The target is a DUF218 domain-containing protein from Cytophagales: MRIILVLGSPNSNDGVLSEMAESRVKVCLSLYEKENTCIILTGGYGTHFNVTEKPHAFYLKEALLKNGIPESAILSLVESRHSVEDATESKSIIEEINPEEVLVVTSDYHLQRAKIIFSAVFSQSEIFKFIPASSEKVDSKILRPLLDHEKTAVKDLIENGVRF

The starting binder is a nanobody: EVQLLESGGGEVQPGGSLRLSCAASGFTFSDHSMSWYRQAPGKQREWVSTIGFRGYIEKAESVKGRFTISRDNAKNTLYLQMSSLRAEDTAVYYCAKPKYRIYYTNRPSYMYWGQGTLVTVKP

The site centres on the target strand from Ser76 to Val78, which pairs with the backbone of the binder's CDR3. Target Tyr45, Pro55 and Phe58 lie to one side, and a helix carrying Glu89, Ile93 and Glu96 to the other.

All structures and binding effects here are predictions, and experiments might show otherwise. Numbering runs sequentially along each chain, without an antibody scheme. Substitutions are always in the binder, and each variant is compared with its parent, the best design so far.

## Variant 1

Problem: Arg54 touches target Tyr45 and hydrogen-bonds to the target backbone at Val51 and Thr52, while Tyr104 pairs with target Leu77. How should R54E+Y104D rank against the parent?

Solution: Below it in predicted binding. No reliable pose emerges, but two new acids may suit this acid-rich site poorly.

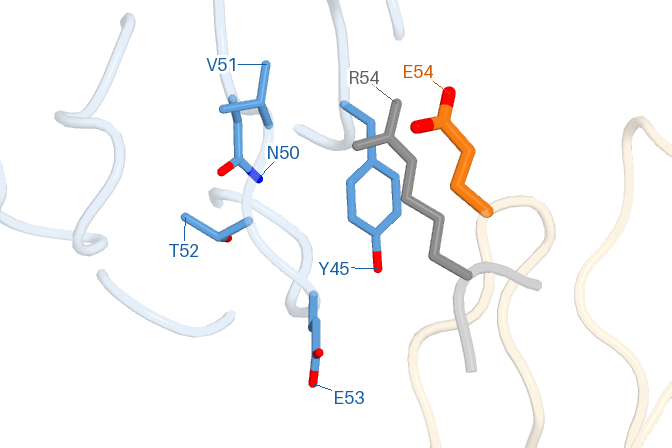
R54E near target Tyr45, Val51 and Thr52, with the old side chain gray, the new one orange and the target blue. These views use one predicted model apiece and draw its polar contacts as dashes; only those that persist from model to model count as bonds in the text.

## Variant 2

Problem: Tyr104 and Arg107 rest on target Leu77 and Leu75, respectively. What verdict describes the predicted effect of Y104N+R107E on binding?

Solution: Decline. The new contacts are uncertain; lost packing or added negative charge could be responsible.

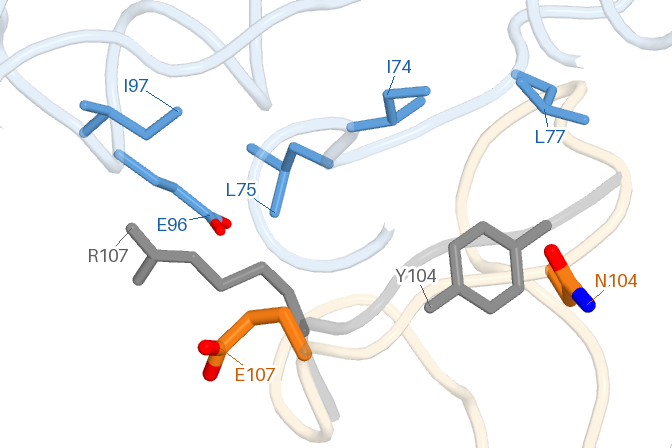
Y104N+R107E near target Leu75, Leu77 and Glu96.

## Variant 3

Problem: Arg54 meets target Tyr45, and Tyr56 lies against target Glu53 and Lys54. Does R54S+Y56F push affinity up or down?

Solution: Neither direction, the prediction suggests, so the parent stays. Arg54 and the Tyr56 hydroxyl may be dispensable, though no dependable structure shows why.

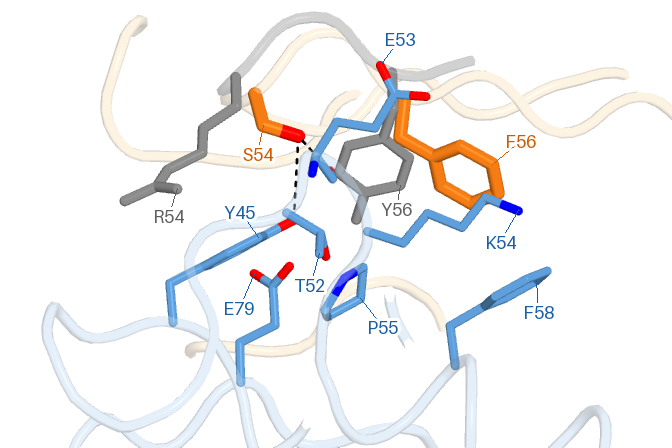
R54S+Y56F near target Tyr45, Glu53 and Lys54.

## Variant 4

Problem: Arg101 pairs backbones with target Glu79 and touches target Arg81 and Glu89, while Asn106 pairs with target Leu75. Would R101Y+N106S hurt the binder's grip?

Solution: Yes, it is expected to weaken binding. The pose is unresolved, but changing both ends of the paired segment may unsettle it.

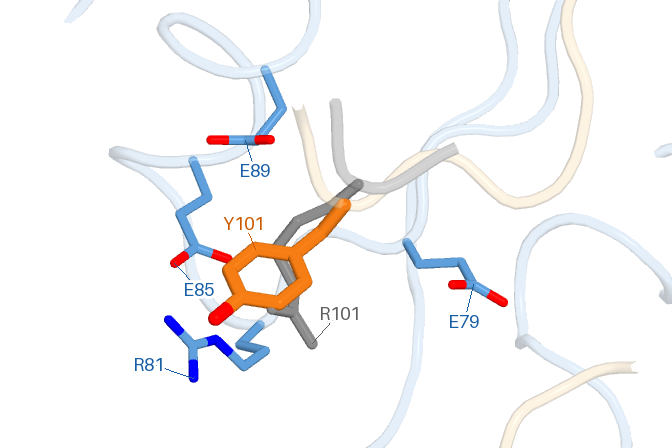
R101Y near target Glu79, Arg81 and Glu89.

## Variant 5

Problem: Glu58 touches target Phe58, and Tyr103 covers target Pro55, Leu77 and Glu79. Is E58I+Y103V good or bad for binding?

Solution: Neither, really. Predicted binding holds steady, and the parent stays. Both replacements keep those contacts, suggesting that a small nonpolar side chain can serve at 103.

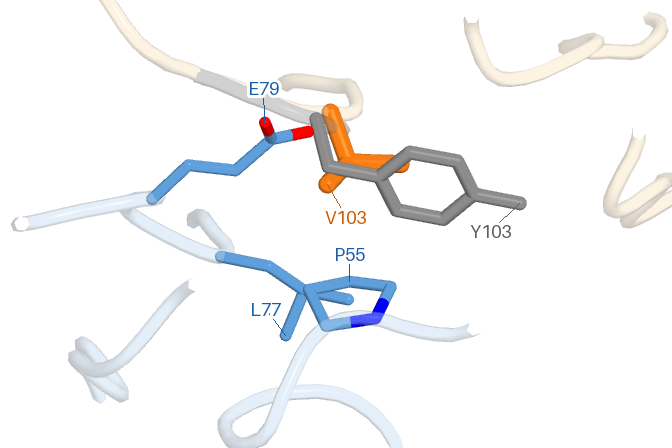
Y103V near target Pro55, Leu77 and Glu79.

## Variant 6

Problem: Ser33 hydrogen-bonds to target Glu79, which Tyr103 also touches. Does S33K+Y103R weaken or strengthen binding?

Solution: It weakens computed binding and yields no trustworthy pose. Despite the nearby acid, long charged side chains may fit this partly nonpolar patch badly.

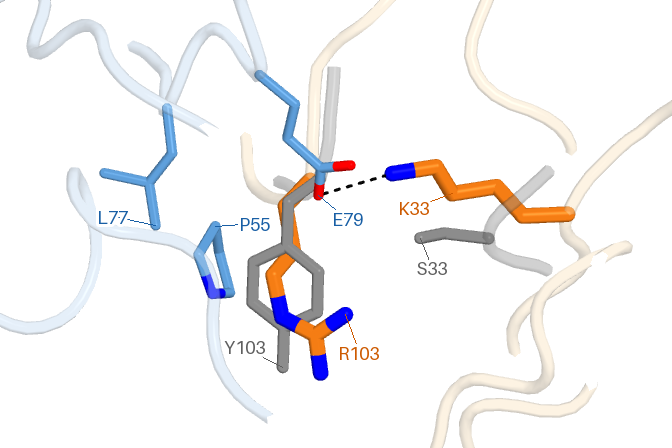
S33K+Y103R near target Pro55, Leu77 and Glu79.

## Variant 7

Problem: Y103D alone replaces the ring lying over target Pro55, Leu77 and Glu79. Where does it rank?

Solution: Below the parent in modelled binding. Its placement is uncertain, but aspartate probably offers little to target Leu77 and may repel target Glu79.

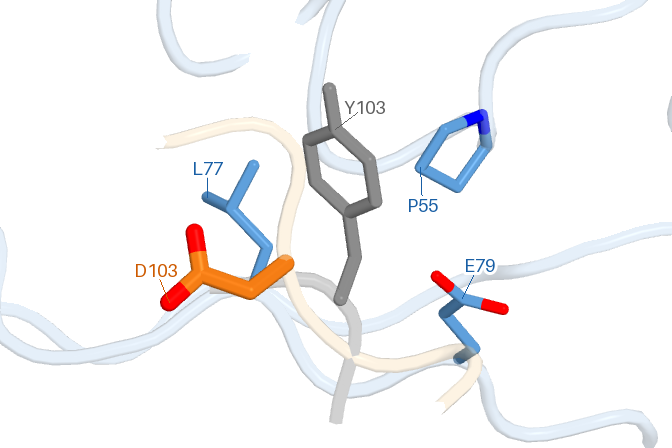
Y103D near target Pro55, Leu77 and Glu79.

## Variant 8

Problem: Tyr100 hydrogen-bonds to target Ser92, and Arg107 leans on target Leu75. What binding change is predicted for Y100R+R107K?

Solution: None, so the parent stays. Arg100 forms a salt bridge with target Glu89 and a hydrogen bond to the backbone of target Thr88, while Lys107 keeps the leucine contact. The new bonds may merely offset what tyrosine provides.

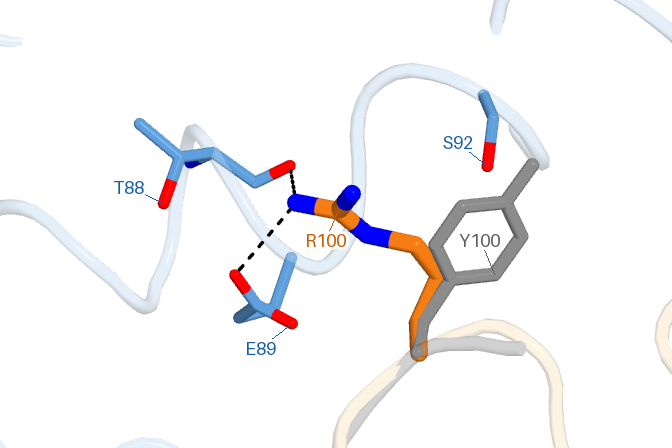
Y100R near target Thr88, Glu89 and Ser92.

## Variant 9

Problem: Tyr56 contacts target Glu53 and Lys54, and Tyr104 lies on target Leu77. Does Y56F+Y104R move affinity up or down?

Solution: Up, by a large predicted margin, and this becomes the parent. Phe56 additionally reaches target Phe58. Arg104 keeps the backbone pairing and forms a salt bridge with target Glu71, despite the positive target Lys61 nearby. Since variant 3 includes Y56F without a gain, the bridge is the likelier cause, though neither substitution is tested alone.

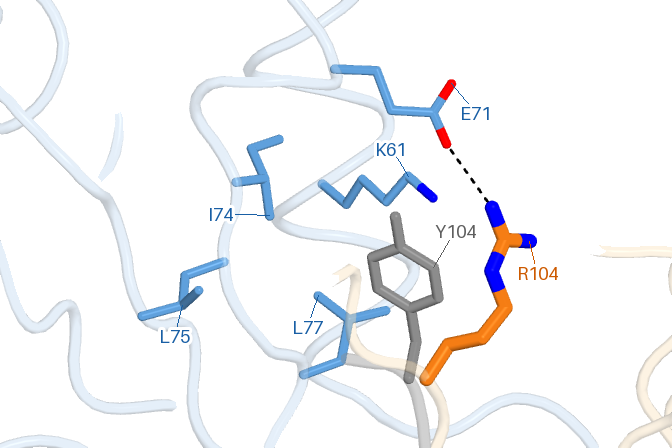
Y104R near target Lys61, Glu71 and Leu77.

## Variant 10

Problem: Phe56 now touches target Phe58, and Arg101 forms a salt bridge with target Glu85. Would F56Y+R101H loosen the binder's hold?

Solution: Yes, predicted binding falls sharply. Tyr56 loses the phenylalanine contact, and His101 hydrogen-bonds to target Glu89 but lacks the bridge. Short, mostly neutral histidine may serve these acids poorly, although either substitution could contribute.

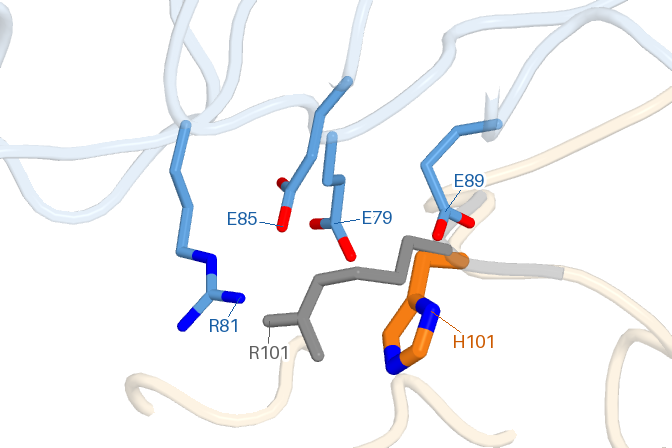
R101H near target Glu79, Glu85 and Glu89.

## Variant 11

Problem: Tyr110 sits against target Leu75, Ile93 and Glu96, hydrogen-bonding to that isoleucine's backbone. Is Y110F good or bad for binding?

Solution: Good: predicted affinity rises, and the substitution is carried forward. Phe110 gives up the hydrogen bond but keeps the packing and reaches target Ile97. This largely nonpolar patch seems to prefer a ring without a hydroxyl.

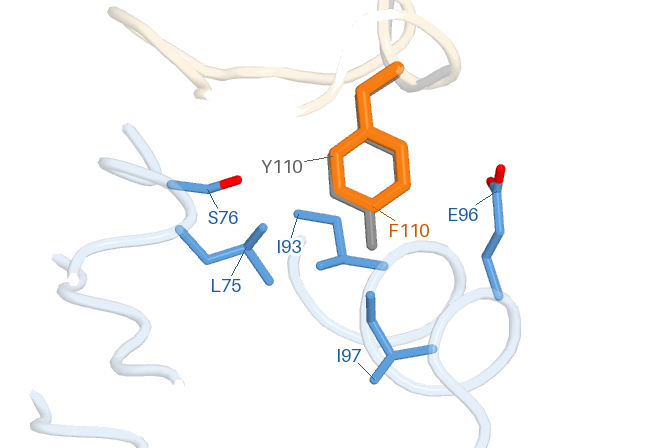
Y110F near target Leu75, Ile93, Glu96 and Ile97.

## Variant 12

Problem: Glu58 rests on target Phe58, and Arg101 on target Glu79 and Glu89. Does E58I+R101K strengthen or weaken binding?

Solution: It greatly weakens modelled binding. Ile58 finds no stable partner, and binder Ile102 and Asn106 lose contacts with target Ser76 and Ser72, respectively. E58I is tolerated in variant 5, which casts suspicion on Lys101, but lysine keeps arginine's contacts, so the cause remains unclear.

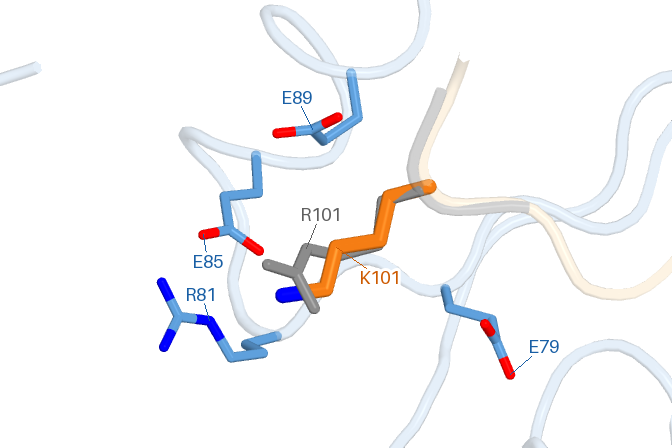
R101K near target Glu79, Arg81 and Glu89.

## Variant 13

Problem: Tyr103 still spans target Pro55, Leu77 and Glu79. How does Y103N rank against the parent?

Solution: Far below it in predicted binding. Asn103 keeps only its backbone bond to target Leu77, and binder Arg104 loses its own. Nonpolar packing at 103 probably steadies the strand pairing.

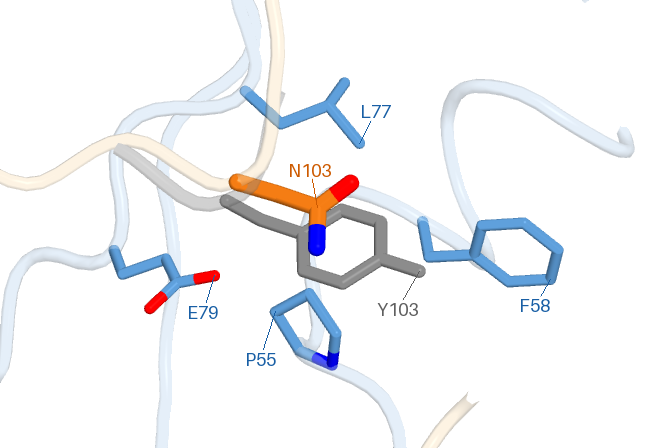
Y103N near target Pro55, Leu77 and Glu79.

## Variant 14

Problem: Tyr103 covers that same patch, while Asn106 hydrogen-bonds to the target backbone at Ser72, Ile74 and Leu75. Which word sums up the expected binding effect of Y103L+N106G?

Solution: Decline, and a large one. Leu103 contacts only target Leu77, Gly106 just grazes target Leu75, and binder Arg104 and Thr105 lose hydrogen bonds to the target strand. Glycine's flexibility, leucine's shape or both may loosen the segment.

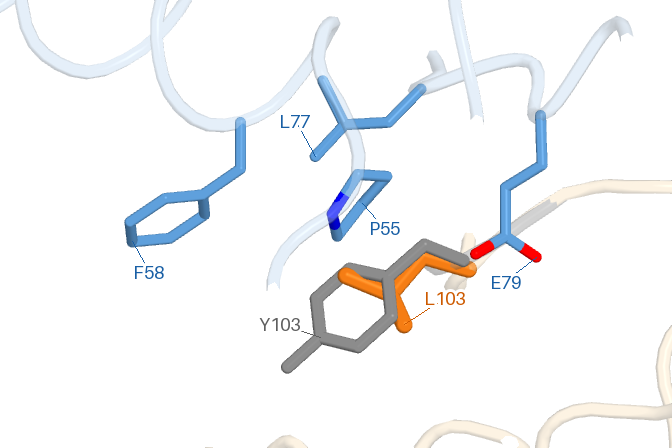
Y103L near target Pro55, Leu77 and Glu79.

## Variant 15

Problem: Tyr100 touches target Ser92 and Ile93, and Thr105 hydrogen-bonds to target Leu75 and Ser76. Does Y100L+T105Y send affinity up or down?

Solution: Up, according to the prediction, and both substitutions are kept. Leu100 preserves the old contacts. Tyr105 spreads across target Leu75, Ser76 and Ile93 and hydrogen-bonds to target Glu96. Filling the space between strand and helix plausibly helps, though Leu100 may share the credit.

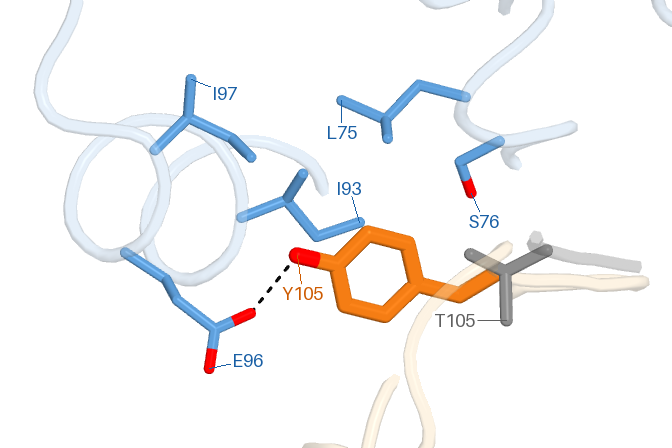
T105Y near target Leu75, Ser76, Ile93 and Glu96.

## What the target favors

The best design overall carries Y56F+Y100L+Y104R+T105Y+Y110F and is predicted to bind far better than the start, with a confidently modelled interface: EVQLLESGGGEVQPGGSLRLSCAASGFTFSDHSMSWYRQAPGKQREWVSTIGFRGFIEKAESVKGRFTISRDNAKNTLYLQMSSLRAEDTAVYYCAKPKLRIYRYNRPSFMYWGQGTLVTVKP

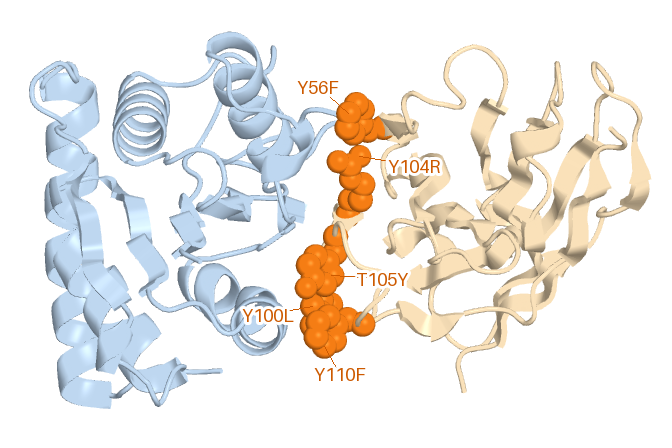
The final complex, with the target pale blue, the binder pale orange and side chains that differ from the start as orange spheres.

The predictions favor a CDR3 whose backbone pairs with target Leu75, Leu77 and Glu79 through binder positions 101, 103, 104 and 106. Along it, they favor arginine at 101 near target Glu89, nonpolar packing at 103 (tyrosine, with valine apparently tolerated), arginine at 104 facing target Glu71, and asparagine at 106.

On the flanks, they favor hydrophobic side chains: binder Phe56 against target Phe58, and binder Leu100, Tyr105 and Phe110 around target Ile93. Among the gains, only that of Phe110 is isolated.

The predictions argue most directly against aspartate or asparagine at binder position 103. With less certainty, because the substitutions come in pairs, they also disfavor replacing Arg101 or Asn106, or adding acids at 54, 104 and 107.